User: The target is the HicB-like antitoxin of toxin-antitoxin system domain-containing protein from Lactobacillaceae.

Target sequence: MEKNEVAYPAVIKQDKGQTVIHFPDLPDADVTDADEQRARLRAKIGLAIIIIDLESHYEPVPKPSSLQSVQNRLGKGAQVEMIETDLSQY

Starting antibody Fv, numbered sequentially along each chain: VH: QVQLVQSGAEVKKPGSSVKVSCKASGGRLHLFIVSWVRQAPGQGLEYLGWIMHLLGSLKYNEKFKGRVTITADKSTSTAYMELSSLRSEDTAVYYCARYFYAFKHGLTKNAYWGQGTMVTVSS VL: DVVMTQSPLSLPVTLGQPASISCRSSQSVDEDDPDNDLYWFQQRPGQSPRRLIYKISNRDSGVPDRFSGSGSGTDFTLKISRVEAEDVGVYYCMQVYNGDYTFGQGTKLEIK

Modelled complex:
């Protein structure tokens, strides 16, 4: 029962009725979905799977950028959040 | 490095069934799409179906509807393909392949293939 | 049902020369749709297939840069800039469309 939580910053926006979630550090975890709640769930799943995949091939896992650095690059109007996932649940 | 190891060659009579296994070494196969493809002697590749156990998703090629069953066992990191009501036309090498599926980008990153399983159907 | 048509089906090539394989689909590819994409595979004699190209033009890891994919809509091309002896084999395009995989007939590349 050991948690293995990781968190990465993501840019979240609404575009033409879609929720778009983009991970600057891990683009393969990106999601576009009409349902925001489903988009957020799939972002957690995708983030976990890409990290587990990288680790299984002994590939470097990019370190998460800080929320502040991503926010600074995109400006105050951008919605940036840390998205957390627990690798042990997968 | 992920390796997919398939079960050994089989010789079957018409009307019987065959179940081919595909085991991932060191991987969590249930997190990925596992696809099944066959190749008759001297012929091209033909898709049978796939499973992604984590999401409870699967798809079969309608050509084989009712004859193909694809399953996975999380605890053993093994996927299975069973083909029933065998005919001589089912003689082929059967391959499994593992794909990473990105929700936005589709089948990205490297794919991994099993070594193939020869299934021969003869009377 | 998607129909994938490759040409040529047989491609004898002189070592060191370029090779070009065409693939046409009855279903337009949409790069922005994760469930509608085009791929290229190589199968060397006696071996399992391996994927060379995903999403029309992206090389898989370990694929030499002499392989390139291009195209849009319904027409796609795999090019080998300088054919080497190890490139002998059968090449397949494949479209994923709404979860279904459709392979082309294959192009057998041989050194003449």
């Amino acid at each position: 029962m050991e948690k293995n939580e990781v968190a990465y910053p993501a840019v979240i926006k609404q575009d033409k009725g879609q929720t778009v979630i983009h991970f600057p550090d891990l683009p393969d975890a990106d999601v576009t979905d009409a349902d925001e709640q489903r988009a957020r769930l799939r972002a957690k799943i995708g983030l976990a799977i890409i990290i587990i995949d990288l680790e299984s091939h002994y590939e470097p896992v990019p370190k998460p950028s800080s929320l502040q650095s991503v926010q600074n690059r995109l400006g105050k109007g951008a919605q940036v959040e840390m998205i957390e996932t627990d690798l042990s649940q997968y | 490095q992920v390796q997919l190891v398939q079960s050994g060659a089989e010789v079957k009579k018409p009307g019987s069934s065959v179940k081919v296994s595909c085991k991932a070494s060191g991987g969590r196969l249930h997190l990925f799409i596992v696809s099944w493809v066959r190749q008759a002697p001297g012929q091209g590749l033909e898709y049978l179906g796939w499973i992604m156990h984590l999401l409870g998703s699967l798809k079969y090629n309608e050509k084989f509807k009712g004859r193909v069953t694809i399953t996975a066992d999380k605890s053993t990191s093994t996927a299975y393909m069973e083909l029933s009501s065998l005919r001589s036309e089912d003689t082929a090498v059967y391959y499994c392949a593992r794909y990473f599926y990105a929700f936005k980008h589709g089948l990205t990153k490297n794919a991994y293939w099993g070594q193939g399983t020869m299934v021969t159907v003869s009377s | 049902d998607v129909v994938m048509t490759q040409s040529p089906l047989s491609l004898p090539v002189t070592l060191g020369q370029p090779a070009s394989i065409s693939c046409r689909s009855s279903q337009s590819v949409d790069e922005d749709d994760p469930d509608n994409d085009l791929y290229w595979f190589q199968q060397r004699p006696g071996q399992s297939p391996r994927r060379l190209i995903y999403k029309i033009s992206n090389r898989d890891s370990g694929v030499p840069d002499r392989f390139s994919g291009s195209g849009s809509g319904t027409d796609f091309t795999l090019k080998i800039s300088r054919v080497e002896a190890e490139d002998v084999g059968v090449y397949y395009c494949m479209q994923v469309y709404n979860g279904d995989y459709t392979f082309g007939q294959g192009t057998k590349l041989e050194i003449k």

Advisor: None of these binders has been made or tested; all structures and binding effects are predictions.

User: With H: and L: marking the antibody chains and target residues unprefixed, is binding increased, decreased or unchanged by H:F100I+H:K104H+H:Y112Q?

Advisor: Predicted binding is decreased. H:F100 packs against D28, I49 and I50, whereas isoleucine meets only D53. H:Q112 keeps tyrosine's hydrogen bond to H57 but loses its packing. H:H104 adds hydrogen bonds to T32 and the D30 backbone, apparently too little compensation, though the individual effects cannot be separated.

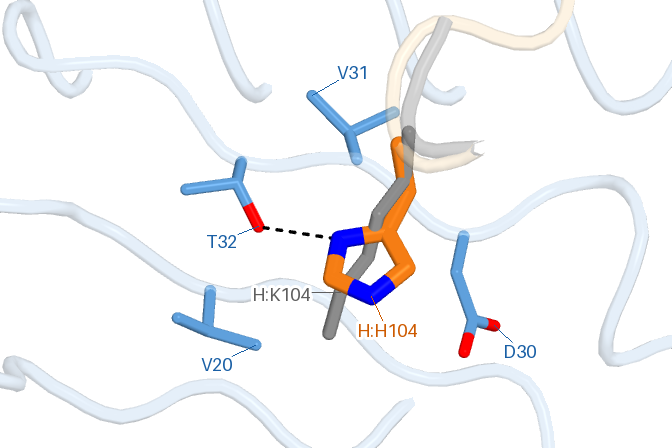
H:K104H beside target V20, D30, V31 and T32, with the old side chain gray, the new one orange and target residues blue. Throughout, dashed lines are the polar contacts of just the one model drawn; some don't hold up in repeat predictions, and the text doesn't count them.

User: Which binds more tightly, H:F103N or the running best?

Advisor: The running best, by a large predicted margin. H:F103 rests against V31, R42 and I45, bridging a strand and a helix. With asparagine, no reliable binding position emerges, suggesting that a small polar group cannot replace the ring.

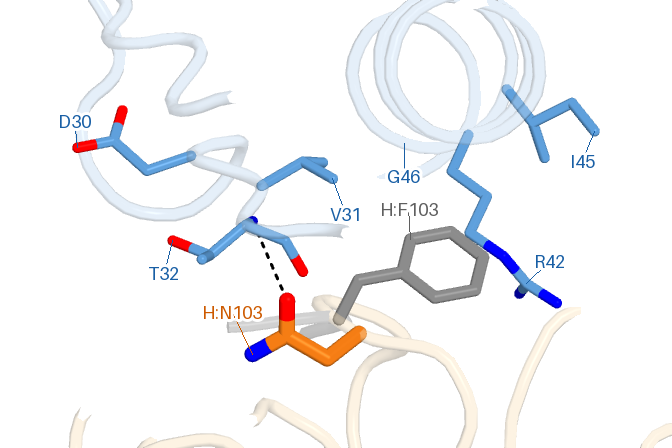
H:F103N with target D30, V31, T32, R42, I45 and G46.

User: Does H:L31R+H:L54I+H:F103L improve complementarity at the interface?

Advisor: No, predicted binding worsens greatly. In the running best, H:L31 contacts I49, I52 and Y90, and H:L54 also touches Y90. This candidate cannot be placed with confidence. Adding charge beside hydrophobic residues and removing the H:F103 ring are both plausible causes.

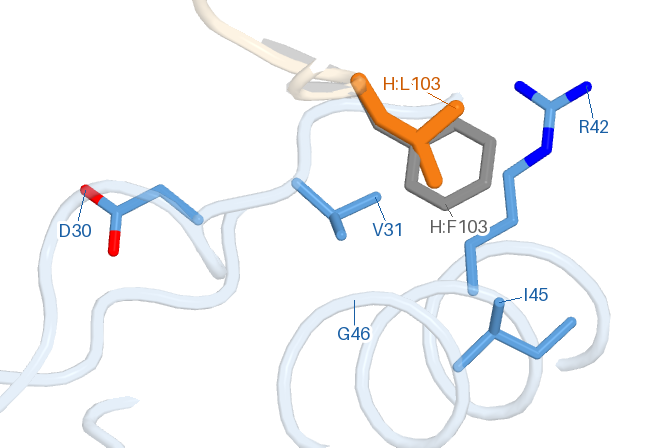
H:F103L laid onto the earlier design's pose, near target V31, R42 and I45.

User: Is H:F100S a poorer binder than the running best?

Advisor: Yes, it is predicted to be far poorer, with no dependable bound arrangement. Serine is probably too small and polar to cover I49 and I50 as phenylalanine does.

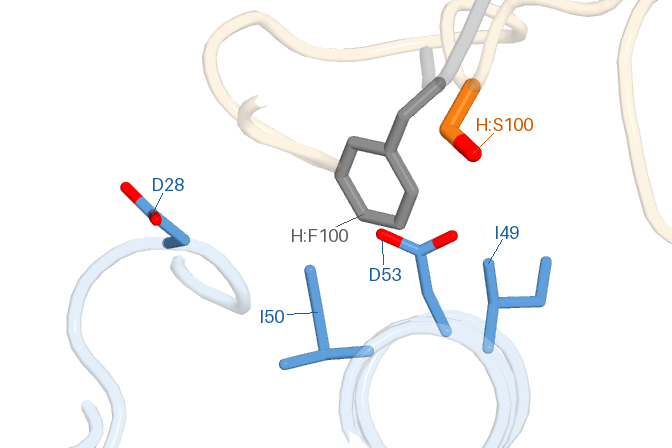
H:F100S with target D28, I49, I50 and D53.

User: Does H:F103M strengthen or weaken the complex?

Advisor: It greatly weakens the modelled complex. Methionine still reaches V31 and R42 but loses I45. Hydrophobicity alone seems insufficient here; the broad, rigid shape of phenylalanine may matter too.

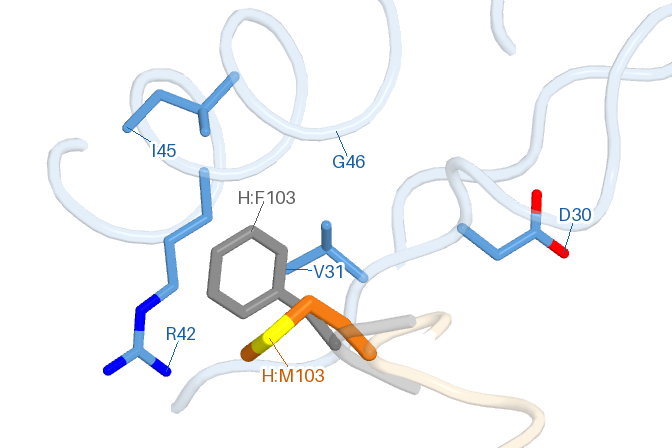
H:F103M among target V31, R42, I45 and G46.

User: How would you classify the effect of H:K104I on binding?

Advisor: As a large predicted decrease. Lysine lies along D30 and V31, while the isoleucine candidate has no trustworthy placement. A branched, nonpolar side chain may suit the polar surroundings of D30 and T32 poorly.

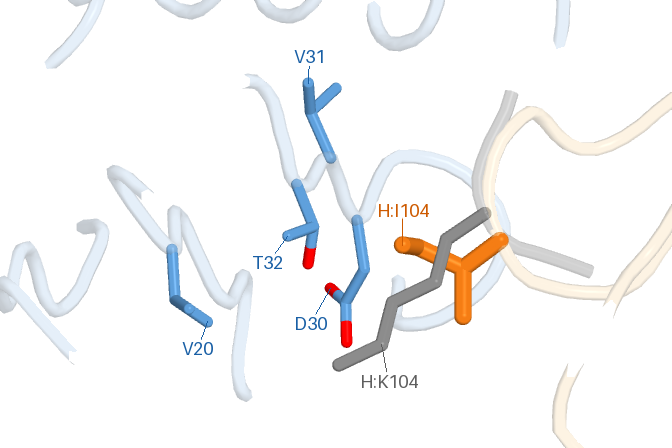
H:K104I near target V20, D30, V31 and T32.

User: Compare H:K104N with the running best: which binds more tightly?

Advisor: H:K104N is predicted to, and it becomes the running best. Asparagine keeps the D30 and V31 contacts, packs against T32, and hydrogen-bonds to both its side chain and backbone. A short amide seems better matched to this strand than a long lysine.

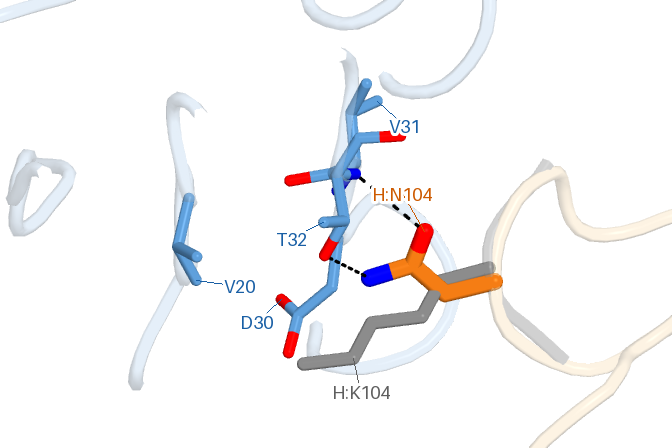
H:K104N near target V20, D30, V31 and T32.

User: Does H:R28N improve the fit to the target?

Advisor: No, computed binding is much worse. Arginine packs against I52 and hydrogen-bonds to the Y90 backbone. Asparagine may be too small to maintain the packing, but its contacts are unknown because the candidate's position is uncertain.

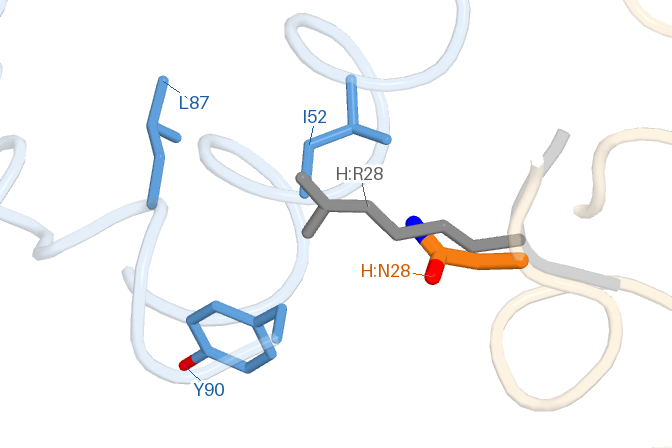
H:R28N with target I52, L87 and Y90.

User: Does H:L55K make a poorer binder than the running best?

Advisor: Yes, a poorer one in the prediction. Leucine only grazes I45, and lysine makes no lasting contact. Elsewhere, H:L54 loses Y90 and H:N110 loses D53 and H57, while H:V2 gains S56 and H:R98 gains H57. The cost may therefore be indirect.

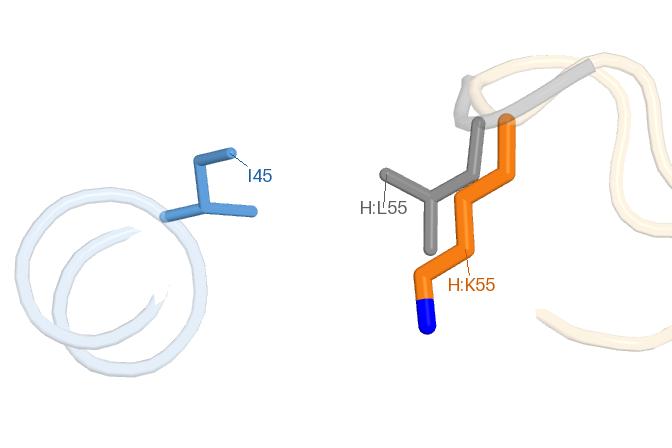
H:L55K beside target I45.

User: Is the complex strengthened or weakened by H:R28K+H:R98L+H:F103Y?

Advisor: It is predicted to be severely weakened, and no convincing pose emerges. Leucine cannot form H:R98's salt bridge with D53, tyrosine adds a hydroxyl to the ring near V31 and I45, and lysine may alter H:R28's hold on I52 and Y90. Any of these could contribute.

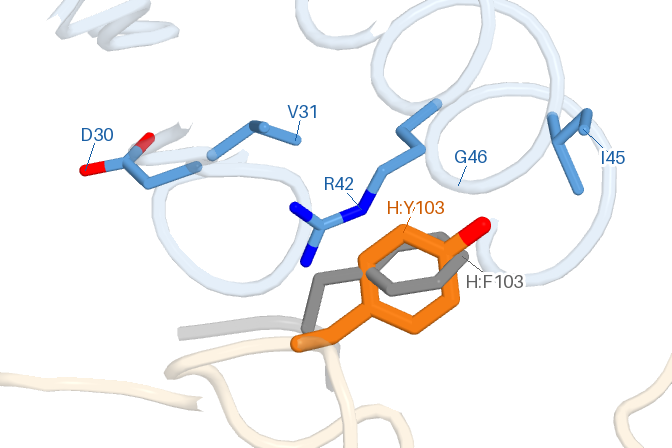
H:F103Y among target V31, R42, I45 and G46.

User: Is binding increased, decreased or unchanged with H:K109R?

Advisor: Predicted binding is greatly increased, so this replacement joins H:K104N in the running best. Lysine merely brushes E59. Arginine forms salt bridges with D53 and E59 and packs against I50 and L54, although H:N110 loses its hydrogen bond to D53. The broad guanidinium group probably lets it engage both acids while its stem covers hydrophobic helix surface.

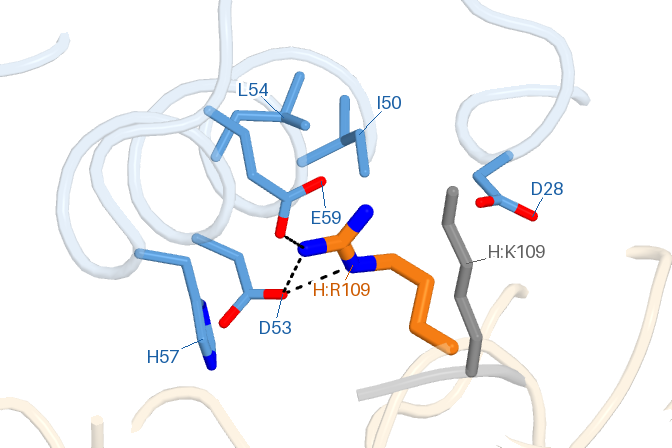
H:K109R with target I50, D53, L54 and E59.

User: Which is the tighter binder, H:F32Y+H:L54V+L:Y101W or the running best?

Advisor: The candidate is predicted to be tighter, and all three replacements carry forward. H:Y32 keeps phenylalanine's packing against D53 and adds a hydrogen bond to it. H:V54 retains Y90 and trades I49 for I45. Neither L:Y101 nor L:W101 touches the target consistently. Elsewhere, H:L31 gains I49, H:N110 regains its D53 bond, and H:Y112 loses packing against H57. The new hydroxyl may help, but no candidate isolates it.

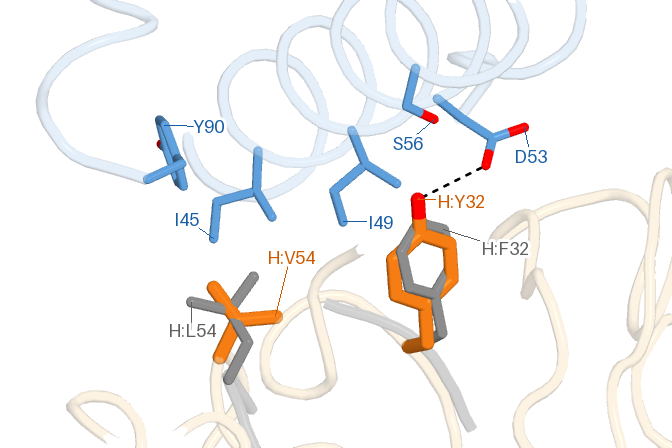
H:L54V and H:F32Y with target I45, I49, D53 and Y90.

User: Does H:Y32N+H:H105F+H:N110I improve complementarity?

Advisor: No, expected binding worsens sharply. H:Y32 and H:N110 give up their hydrogen bonds to D53, and H:H105 its bond to the P27 backbone. Instead, H:N32 skims I49, H:F105 meets D28 and I50, and H:I110 meets I52 and D53. The binder shifts, with H:R28 leaving I52 and Y90 for Q89. The new packing apparently cannot replace the lost polar contacts.

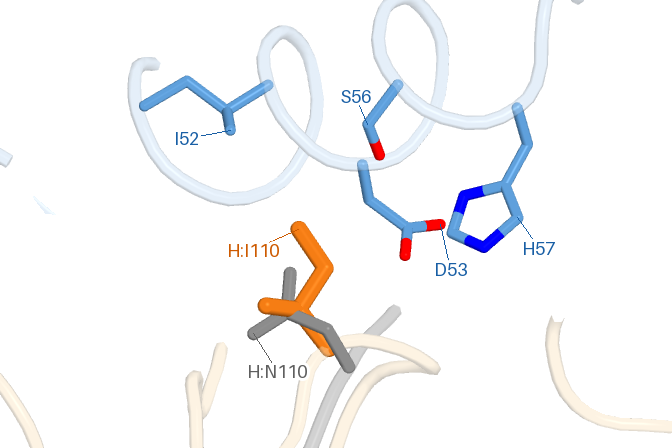
H:N110I near target I52, D53, S56 and H57, with the old binder laid onto the new pose.

User: Is H:R28H a poorer binder than the running best?

Advisor: No, it is predicted to be about equivalent, and H:R28 stays. Histidine keeps the I52 contact without the Y90 backbone bond, so that bond looks dispensable. Its ring may supply packing that asparagine cannot, though those candidates have different backgrounds.

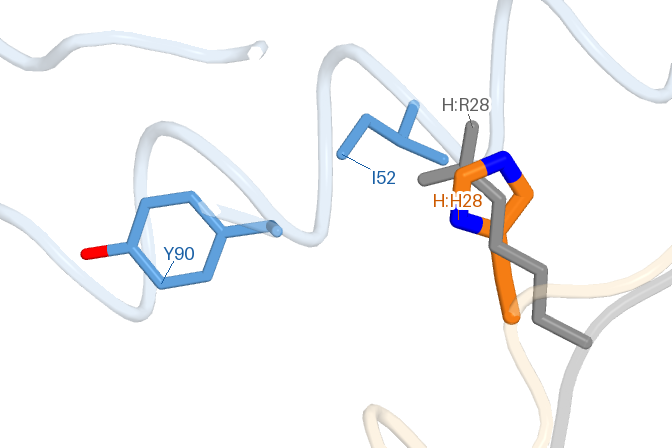
H:R28H beside target I52 and Y90.

User: Does H:L31G strengthen or weaken the complex?

Advisor: Neither appreciably, by prediction, and H:L31 stays. Leucine's packing against I49, I52 and Y90 shrinks to a faint touch on I49, while H:L55 loses I45 and H:F100 loses D28. Other residues may compensate: H:R28 and H:H30 now pack against Y90, and H:K74 hydrogen-bonds to the Q89 backbone.

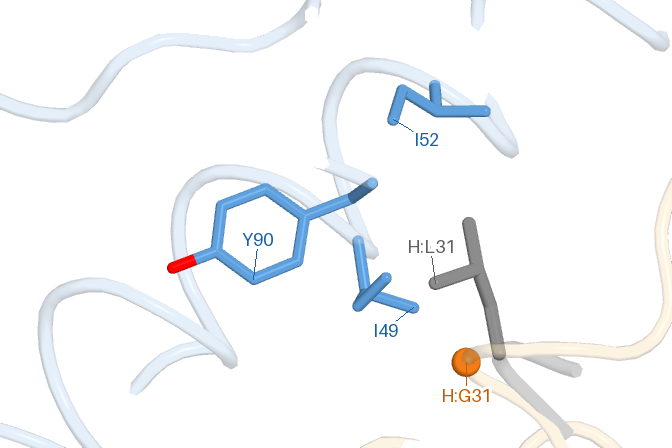
H:L31G with target I49, I52 and Y90.

User: Which design ranks best overall?

Advisor: The one carrying H:F32Y+H:L54V+H:K104N+H:K109R+L:Y101W. It has a confidently modelled interface and is predicted to bind far better than the start.

Its sequence: VH: QVQLVQSGAEVKKPGSSVKVSCKASGGRLHLYIVSWVRQAPGQGLEYLGWIMHVLGSLKYNEKFKGRVTITADKSTSTAYMELSSLRSEDTAVYYCARYFYAFNHGLTRNAYWGQGTMVTVSS VL: DVVMTQSPLSLPVTLGQPASISCRSSQSVDEDDPDNDLYWFQQRPGQSPRRLIYKISNRDSGVPDRFSGSGSGTDFTLKISRVEAEDVGVYYCMQVYNGDWTFGQGTKLEIK

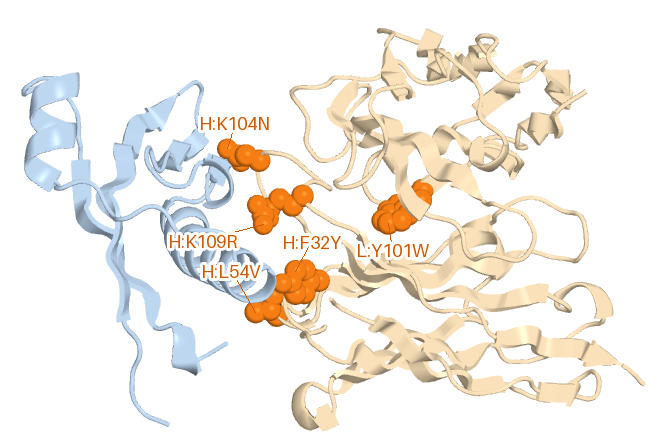
The whole final complex, with the target pale blue, the binder pale orange and side chains that differ from the start as orange spheres.

User: What does this target want from a binder?

Advisor: The predictions favor a heavy-chain interface that combines aromatic packing with well-placed polar groups. Phenylalanine suits both H:100, against I49 and I50, and H:103, against V31 and R42. Arginine at H:109 links D53 and E59, and asparagine at H:104 hydrogen-bonds to T32. D53 is a hub, also engaged by H:R98, H:Y32 and H:N110.

H:28 accepts arginine or histidine against I52, and H:31 tolerates glycine. The predictions disfavor removing either phenylalanine ring, or placing isoleucine at H:104, asparagine at H:28 or lysine at H:55. Stripping away D53's polar partners also looks costly, though that evidence comes only from combined replacements.